# Antibody Fv design against a HicB-like antitoxin

The target was a HicB-like antitoxin domain-containing protein.

Target sequence: MEETYRFSAVVQKEGKWYVSWCPELDIASQGETIEEAIENLKEALELYLEDEDAQIPAAGQVFTTTVEVSSHAKTSHPVSS

Starting Fv, numbered sequentially along each chain: VH: QVQLVQSGAEVKKPGSSVKVSCKASGGTSNRYVISWVRQAPGQGLEWMGWIITTKGKTNYAQKFQGRVIITADESSNTAYMELNSLKSEDTAVYYCAKLKVEPNEDEGGPRAEVFDIWGQGTMVTVSS VL: DIVLTQTPLSLPVSLGDQASISCRSSQSLLLLGGSYQLHWYLQKPGQSPKLLIYKVSNRFSGVPDRFSGSGSGTDFTLKISRVEAEDLGVYFCSQTLNPKSFTFGAGTKLELK

This is the structural model for those sequences.
């Protein structure tokens, strides 16, 4: 039986690469573009789901937010594409 | 425990094709990711591609794109690798291997793809 | 593709020696969380390769603790604290940064002097 699963994908630029991450399964990949990183993540997830030991976490277990913290100002240089 | 059993050795002429089989048995499911890796005599390992057997989805190493066809037959738990337009440089042992995504037991960070179970290998000799 | 360079290509040893094998990557193998996607396989004479260590330092099931791995960035090392006869063969490093391209090093042959 074929099922469709929905997982979270978080993408972060690291140097010239984009790193994609699925927190639910702790699976990640990378690409030269956001789109490539997401596509590679999808393939890595598919490889995992075919593992006979694969376990699917309960739905709705990942939440994202922002938090505000105070510190002395830090110098940050713009990140170019 | 899963076992991978491959078809027997083959001798081929340049320009022909070879199709190697890899039968999986002893597992709790018929769902596998099968990868193909070759090793020329006295050389290292070279990844050729993988297939998700239940979906037929493949990825091929760029070097083999256009020459390799990886397929699977779910009913027989068998994957196949076909290599076309054979040259003497294709003389090698061809392995199938099961891809597994290992758990991250003691360290943080993402799980990794590894080849945990390998077939016995199939020698393919290409000579005139 | 990511090129993995192993040194030495041949490592003659006596039983009981400590052995050290290097793998250098053409680019960082870092993925999220400080995780490096570098693995080691052993191919004993006449056998198929077998997984030895994954993600730099994690021993696969059944692998003796005399095998250890270390490294970061582009430089990785496999060590055998006391070589036994069953450890002889060819060691390969492997990388799996993304599912579209897996590569192996050329191998290091561990052999008796």
């Amino acid at each position: 039986m074929e099922e469709t699963y929905r997982f979270s994908a978080v993408v972060q630029k690291e140097g010239k690469w984009y790193v994609s991450w699925c927190p639910e399964l702790d699976i990640a990949s990378q690409g030269e573009t956001i789109e490539e990183a997401i596509e590679n993540l999808k393939e890595a997830l598919e490889l995992y789901l075919e593992d006979e030991d694969a376990q699917i976490p309960a739905a709705g277990q990942v939440f994202t937010t922002t938090v505000e913290v105070s510190s002395h100002a830090k110098t940050s240089h713009p990140v170019s594409s | 425990q899963v076992q991978l059993v491959q078809s027997g050795a083959e001798v081929k002429k340049p320009g022909s094709s070879v199709k190697v089989s890899c039968k999986a048995s002893g597992g709790t499911s018929n769902r596998y990711v099968i990868s193909w890796v070759r090793q020329a005599p006295g050389q290292g390992l070279e990844w050729m591609g993988w297939i998700i057997t239940t979906k037929g989805k493949t990825n091929y190493a760029q070097k083999f794109q256009g020459r390799v066809i990886i397929t699977a037959d779910e009913s027989s738990n068998t994957a196949y690798m076909e290599l076309n337009s054979l040259k003497s440089e294709d003389t090698a042992v061809y392995y199938c291997a099961k891809l597994k995504v290992e758990p991250n037991e003691d360290e943080g960070g993402p799980r990794a793809e590894v080849f945990d179970i390998w077939g016995q290998g199939t020698m393919v000799t290409v000579s005139s | 593709d990511i090129v993995l360079t192993q040194t030495p290509l041949s490592l003659p040893v006596s039983l009981g020696d400590q052995a050290s094998i290097s793998c250098r990557s053409s680019q960082s193998l870092l993925l999220l969380g400080g995780s490096y996607q570098l693995h080691w396989y052993l191919q004993k004479p006449g056998q198929s390769p077998k997984l030895l260590i994954y993600k730099v330092s994690n021993r696969f099931s059944g692998v003796p603790d005399r095998f250890s791995g270390s490294g970061s960035g582009t430089d990785f090392t496999l060590k055998i604290s006391r070589v036994e006869a069953e450890d002889l063969g060819v060691y390969f490093c492997s990388q799996t940064l993304n599912p579209k391209s897996f590569t192996f090093g050329a191998g290091t042959k561990l052999e008796l002097k």

All structures and effects here were computed, and none was confirmed by experiment.

## The heavy-chain and light-chain loops

The first mutant swapped heavy-chain tyrosine 32 to leucine and light-chain leucine 31 to isoleucine. The starting Fv, serving as the reference, had no reliable docked position, so neither residue had assignable contacts. Swapped into the reference, the pair did not alter predicted binding. Docking remained uncertain.

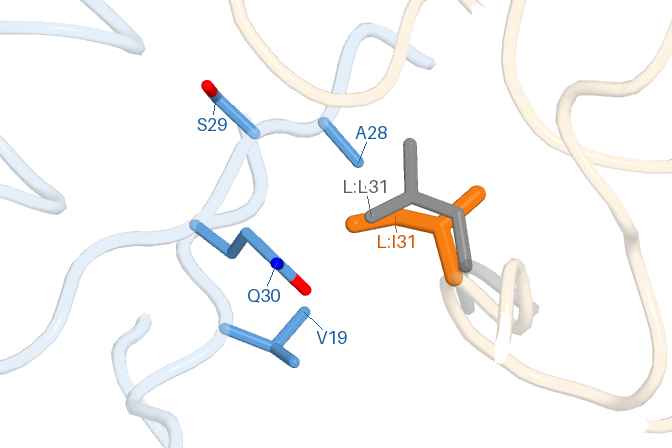
Light-chain leucine 31 to isoleucine near target Val19, Ala28, Ser29 and Gln30, with the old side chain gray, the new one orange and target residues blue. Each close-up shows one of several predicted models, with close polar atoms joined by dashes; the description keeps to bonds found in a majority of the models.

The next mutant changed heavy-chain lysine 55 to arginine and arginine 111 to asparagine, both without known partners. For these swaps, predicted binding was lower. No dependable complex emerged to show why.

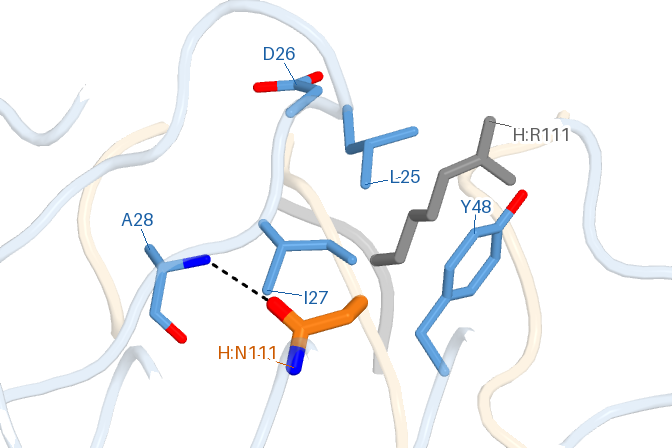
Heavy-chain arginine 111 to asparagine, with target Leu25, Asp26, Ile27, Ala28 and Tyr48.

Heavy-chain arginine 111 to phenylalanine was combined with light-chain leucine 31 to asparagine, leucine 32 to tryptophan and lysine 100 to isoleucine, again at positions with unresolved contacts. Applied to this binder, the set was predicted to be detrimental. The mutant's placement was too uncertain to suggest a cause.

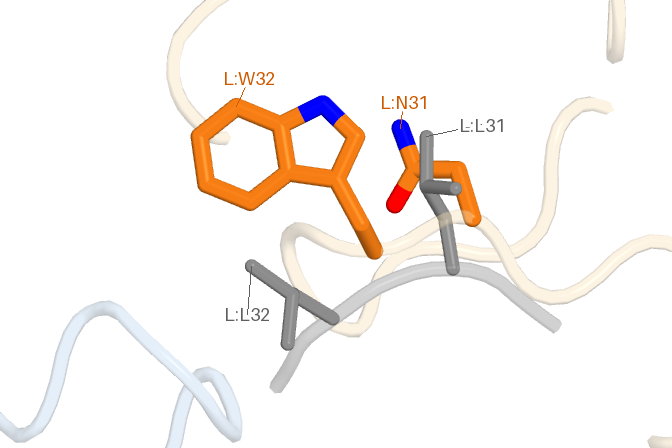
Light-chain leucine 32 to tryptophan and leucine 31 to asparagine, with the old binder laid onto the new pose and no target residue near enough to draw.

Light-chain asparagine 98 to threonine altered a CDR3 residue that likewise had no defined partner. Following this swap, the Fv was predicted to bind far more strongly, and the mutant became the reference. It now docked in a defined position, with the threonine against target Gln30. The branched side chain may have steadied the loop in this particular sequence.

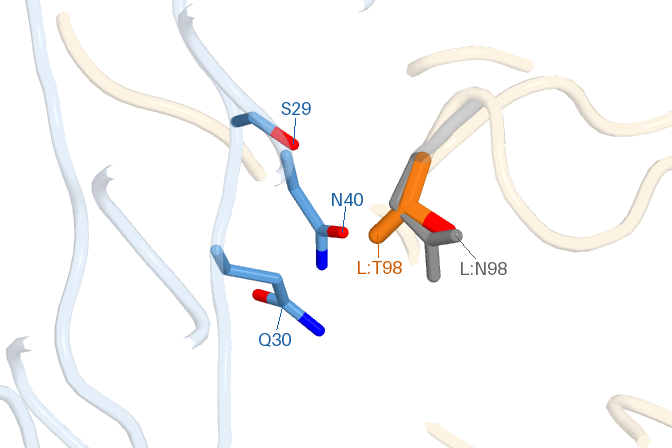
Light-chain asparagine 98 to threonine, with target Ser29, Gln30 and Asn40.

## The acidic and hydrophobic surfaces

One mutant swapped heavy-chain threonine 28 to asparagine, serine 29 to arginine, tryptophan 50 to valine and leucine 99 to methionine. The threonine and serine had grazed target Glu52, the tryptophan had rested on target Glu43 and Leu47, and the leucine had also met Leu47. The combination weakened predicted binding, and docking became unreliable again. Losing the aromatic cover over target Leu47 was a plausible but untested cause.

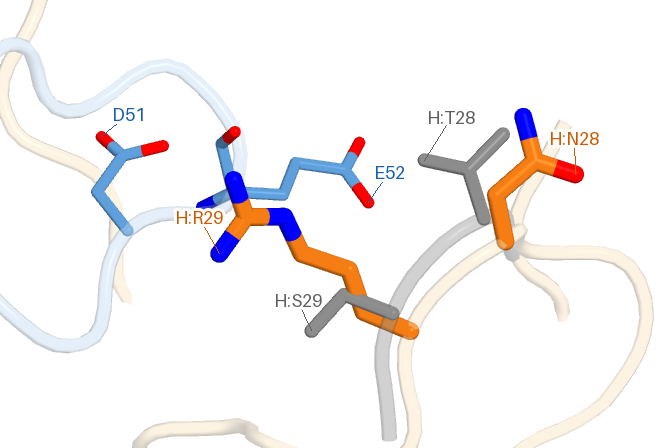
Heavy-chain serine 29 to arginine and threonine 28 to asparagine near target Asp51 and Glu52, with the mutant laid onto the earlier design's pose.

Heavy-chain arginine 111 to lysine replaced a residue that hydrogen-bonded to the backbone of target Leu25, paired backbone to backbone with Asp26, and lay against Ile27 and Tyr48. The outcome was a predicted gain in binding, making this the reference. Lysine kept the same contacts, so they did not explain the gain. Its slimmer tip may have fitted better while retaining the positive charge.

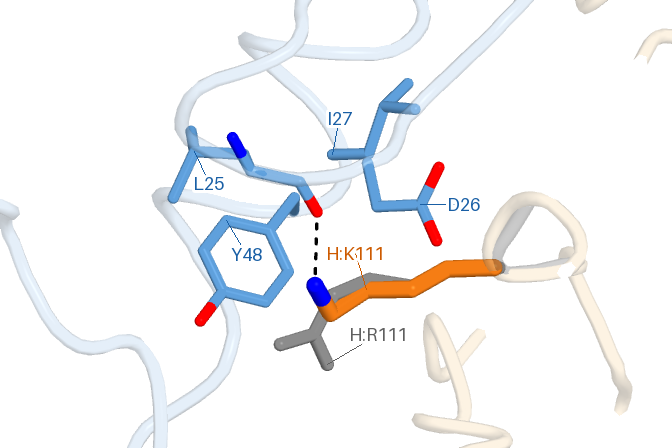
Heavy-chain arginine 111 to lysine, with target Leu25, Asp26, Ile27 and Tyr48.

Heavy-chain lysine 55 to leucine changed a residue that formed a salt bridge with target Glu46. Swapped into the reference, it left modelled binding about the same and was not kept. The leucine touched target Glu2, and heavy-chain Thr53 gained hydrogen bonds to target Glu50, possibly offsetting the lost bridge.

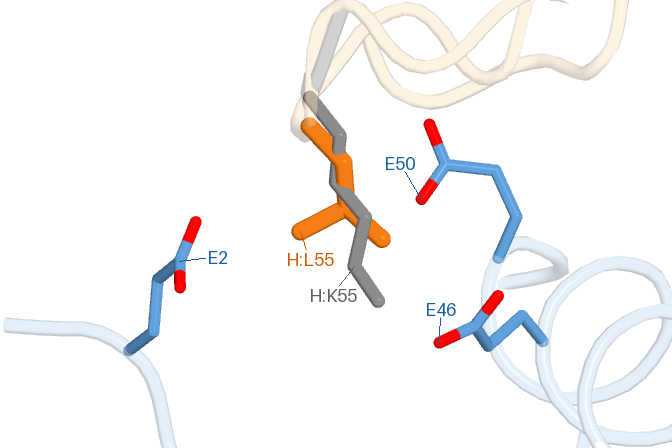
Heavy-chain lysine 55 to leucine, with target Glu2, Glu46 and Glu50.

Heavy-chain asparagine 59 to glycine came with light-chain proline 99 to threonine. The asparagine had hydrogen-bonded to target Glu43, and the proline had sat against target Asn40, Glu43 and Ala44. For this pair, predicted binding was steady, and the reference stood. Glycine made no lasting contact, but threonine hydrogen-bonded to target Glu43 and touched Ala44 and Leu47. That may have balanced the losses, which included salt bridges from heavy-chain Lys57 and Lys100.

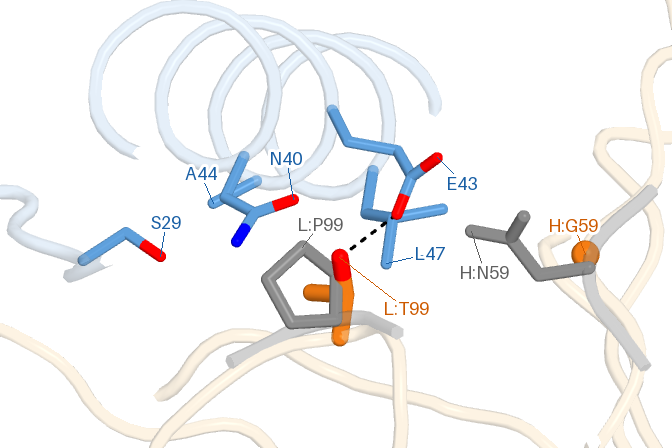
Light-chain proline 99 to threonine and heavy-chain asparagine 59 to glycine, with target Ser29, Asn40, Glu43, Ala44 and Leu47.

Next came heavy-chain arginine 31 to lysine and threonine 54 to serine. The arginine had bonded to the backbone of target Leu49 and formed a salt bridge with Glu50, which the threonine also touched and hydrogen-bonded. Applied together, the swaps were predicted to be beneficial and entered the reference. Lysine simply rested on target Glu50, while the serine and heavy-chain Thr53 bonded to it through backbone and side chain. Smaller residues perhaps let CDR2 settle around that carboxylate, although neither swap was tested alone.

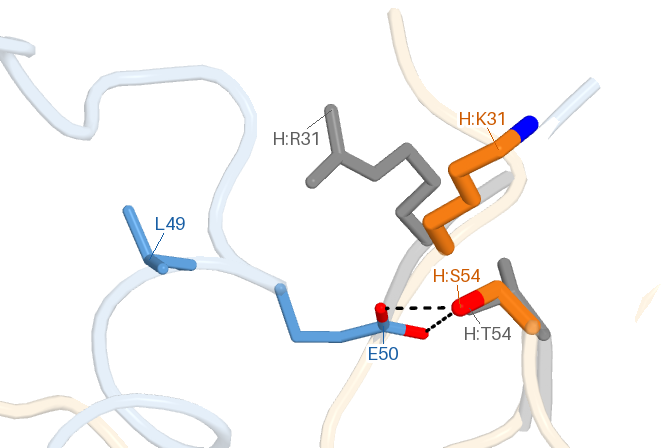
Heavy-chain arginine 31 to lysine and threonine 54 to serine, with target Leu49 and Glu50.

Heavy-chain tryptophan 50 to tyrosine and leucine 99 to isoleucine were joined by light-chain glycine 33 to lysine and leucine 97 to isoleucine. Both heavy-chain residues had contacted target Leu47, the glycine had no regular partner, and the light-chain leucine had met target Gln30. Following these swaps, the Fv was predicted to bind more strongly, and all were carried forward.

The tyrosine still covered target Leu47 and hydrogen-bonded to Glu43, while the new lysine formed a salt bridge with target Asp26. Light-chain Ile97 stayed on target Gln30, and heavy-chain Ile99 lost steady contact. Elsewhere, heavy-chain Lys31 paired with target Glu52, though heavy-chain Asn59 and light-chain Lys100 lost polar contacts. Better matching of the acidic surface may have helped, but no single swap could be credited.

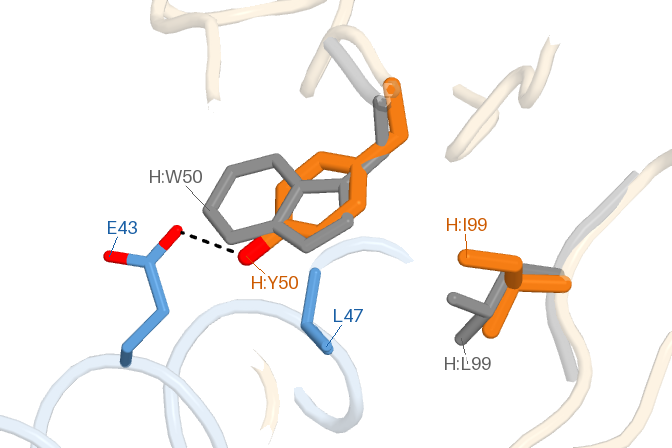
Heavy-chain tryptophan 50 to tyrosine and leucine 99 to isoleucine, with target Glu43 and Leu47.

## The light chain and the target's strands

Light-chain glutamine 27 to methionine was paired with leucine 31 to tyrosine. The glutamine had leaned on target Trp17, and the leucine had spanned target Ala28, Ser29 and Gln30. The pair weakened predicted binding. Methionine stayed on target Trp17, but tyrosine traded Gln30 for Val19, and light-chain Leu32 lost target Ala28. The ring may have crowded its neighbor.

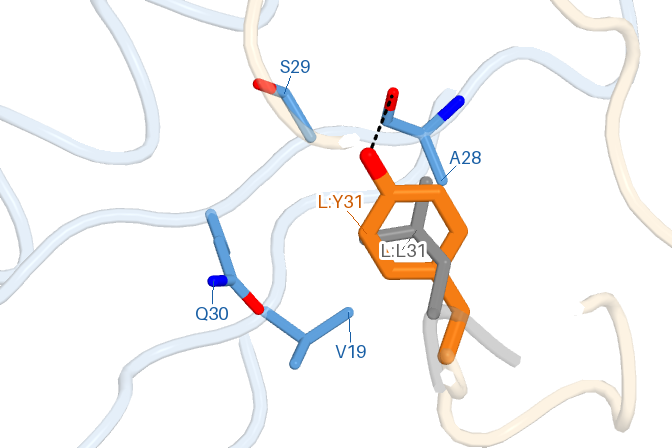
Light-chain leucine 31 to tyrosine, with target Val19, Ala28, Ser29 and Gln30.

Another mutant combined heavy-chain proline 110 to glycine and glutamate 113 to leucine with light-chain leucine 32 to proline and threonine 98 to aspartate. On the target, the old residues had respectively touched Ala28, Leu47, the Val19–Trp21–Ala28 patch and Gln30. The outcome was a large predicted loss of binding.

Glycine made a backbone hydrogen bond to target Asp26, but the new proline missed Val19, the leucine only skimmed Ala44 and Leu47, and the aspartate merely brushed Asn40. Heavy-chain Lys31 also left target Glu50 and Glu52. Thinner packing probably outweighed new heavy-chain CDR3 contacts with target Asp51 and Asp53.

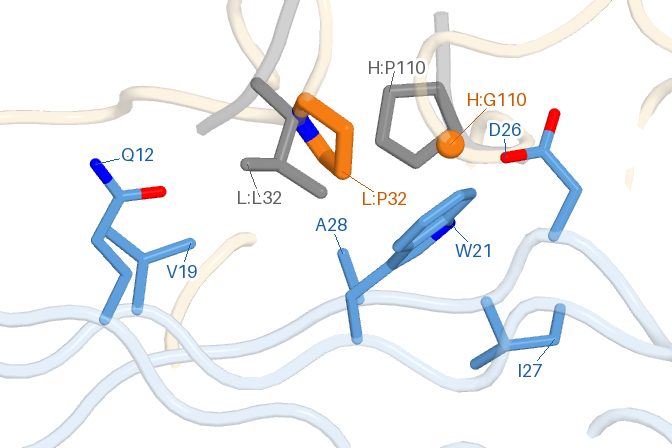
Light-chain leucine 32 to proline and heavy-chain proline 110 to glycine, with target Gln12, Val19, Trp21, Asp26, Ile27 and Ala28.

Light-chain lysine 33 to phenylalanine and threonine 98 to asparagine replaced the salt-bridge partner of target Asp26 and a residue contacting target Gln30. Swapped into the reference, they did not appreciably alter predicted binding and were dropped. Phenylalanine lay against target Trp21, perhaps compensating for the bridge, while asparagine just reached target Asn40. Threonine thus appeared dispensable in this background.

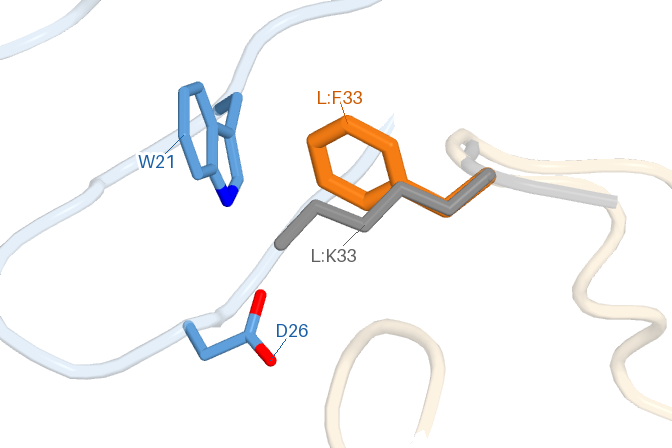
Light-chain lysine 33 to phenylalanine, with target Trp21 and Asp26.

Heavy-chain lysine 57 to leucine and glycine 109 to serine accompanied light-chain glutamine 27 to tyrosine and leucine 31 to phenylalanine. The lysine had bridged target Glu43 and Glu46, and the glycine had brushed target Asp26. The light-chain residues had touched target Trp17 and Ala28 through Gln30, respectively. For this set, predicted binding was far lower.

The new leucine hardly reached the glutamates, and serine changed little. The rings added target Lys16 and Val19, but light-chain Leu32 again lost target Ala28, and light-chain Pro99 lost target Ala44. Lost charge pairing and crowding could both have contributed.

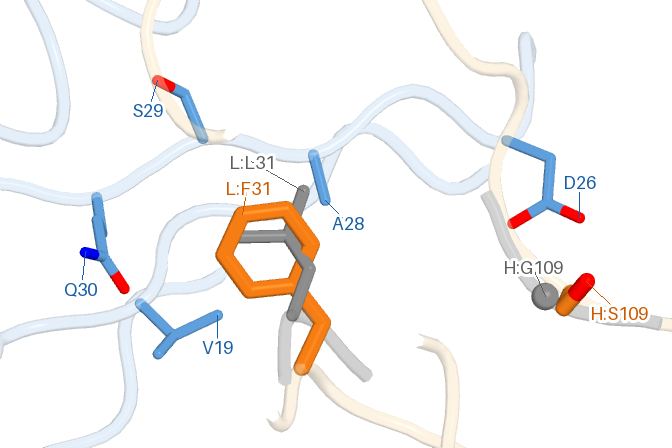
Light-chain leucine 31 to phenylalanine and heavy-chain glycine 109 to serine, with target Val19, Asp26, Ala28, Ser29 and Gln30.

Light-chain isoleucine 97 to phenylalanine enlarged a side chain resting on target Gln30. Applied alone, it was predicted to be detrimental to binding. The ring still met that glutamine, but light-chain Gln27 and Pro99 lost target Trp17 and Ala44, respectively, suggesting that the bulk displaced nearby loops.

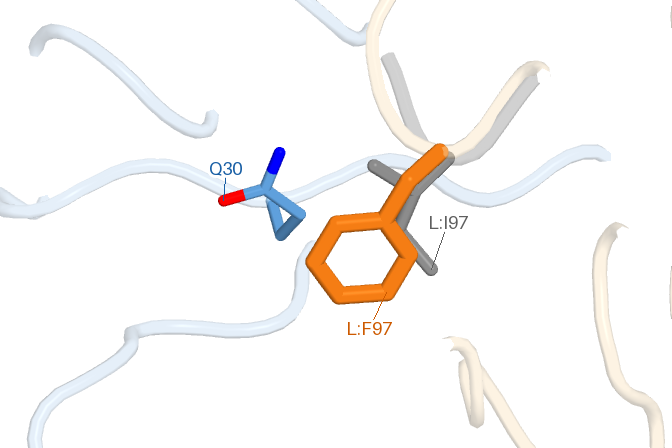
Light-chain isoleucine 97 to phenylalanine, with target Gln30.

Light-chain valine 56 to alanine trimmed a CDR2 residue with no consistent target contact. Following the swap, the Fv was predicted to bind about as strongly as before, and the reference stood. Alanine also stayed clear of the target, which likely explained the tolerance.

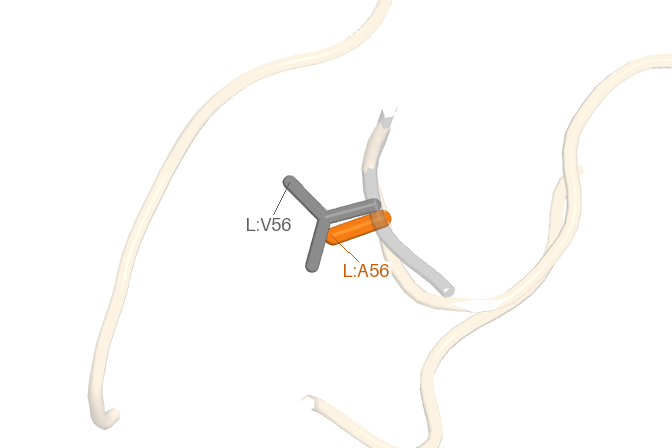
Light-chain valine 56 to alanine, with no target residue near enough to draw.

## The whole interface

The best design was the reference carrying heavy-chain Lys31, Tyr50, Ser54, Ile99 and Lys111 with light-chain Lys33, Ile97 and Thr98. It was predicted to bind far better than the start, with moderate confidence in the interface.

Final sequence: VH: QVQLVQSGAEVKKPGSSVKVSCKASGGTSNKYVISWVRQAPGQGLEWMGYIITSKGKTNYAQKFQGRVIITADESSNTAYMELNSLKSEDTAVYYCAKIKVEPNEDEGGPKAEVFDIWGQGTMVTVSS VL: DIVLTQTPLSLPVSLGDQASISCRSSQSLLLLKGSYQLHWYLQKPGQSPKLLIYKVSNRFSGVPDRFSGSGSGTDFTLKISRVEAEDLGVYFCSQTITPKSFTFGAGTKLELK

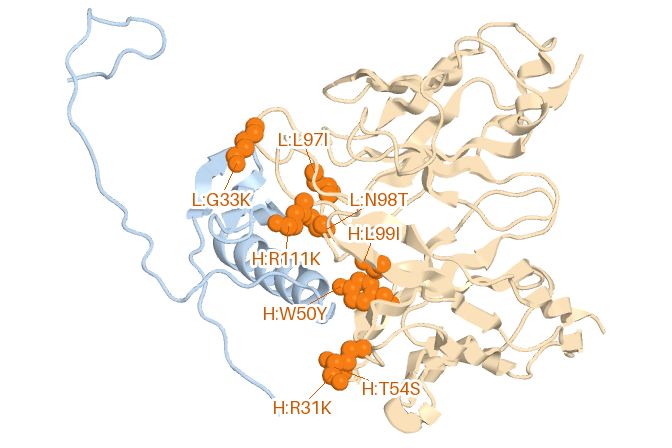
The final complex, with the target pale blue, the binder pale orange and side chains differing from the start as orange spheres.

The predictions favored lysines and hydroxyl groups facing the target's acidic residues. Heavy-chain Lys57 and Tyr50 met target Glu43, heavy-chain Thr53 and Ser54 held target Glu50, and heavy-chain Lys31 paired with target Glu52. Heavy-chain position 111 did best as lysine, beside target Leu25 through Ile27. The salt bridges from heavy-chain Lys55 and light-chain Lys33 appeared replaceable.

Target Leu47 suited nonpolar cover from heavy-chain Val33, Tyr50, Ile52 and Val101. The target's strands suited compact side chains: leucines at light-chain 31 and 32, isoleucine and threonine at light-chain 97 and 98, and proline at heavy-chain 110.

The clearest swap to avoid was phenylalanine at light-chain 97. On weaker evidence from combined swaps, the predictions also disfavored rings at light-chain 31, valine at heavy-chain 50, removal of the charge at heavy-chain 57 or 111, and reduced packing around target Ala28.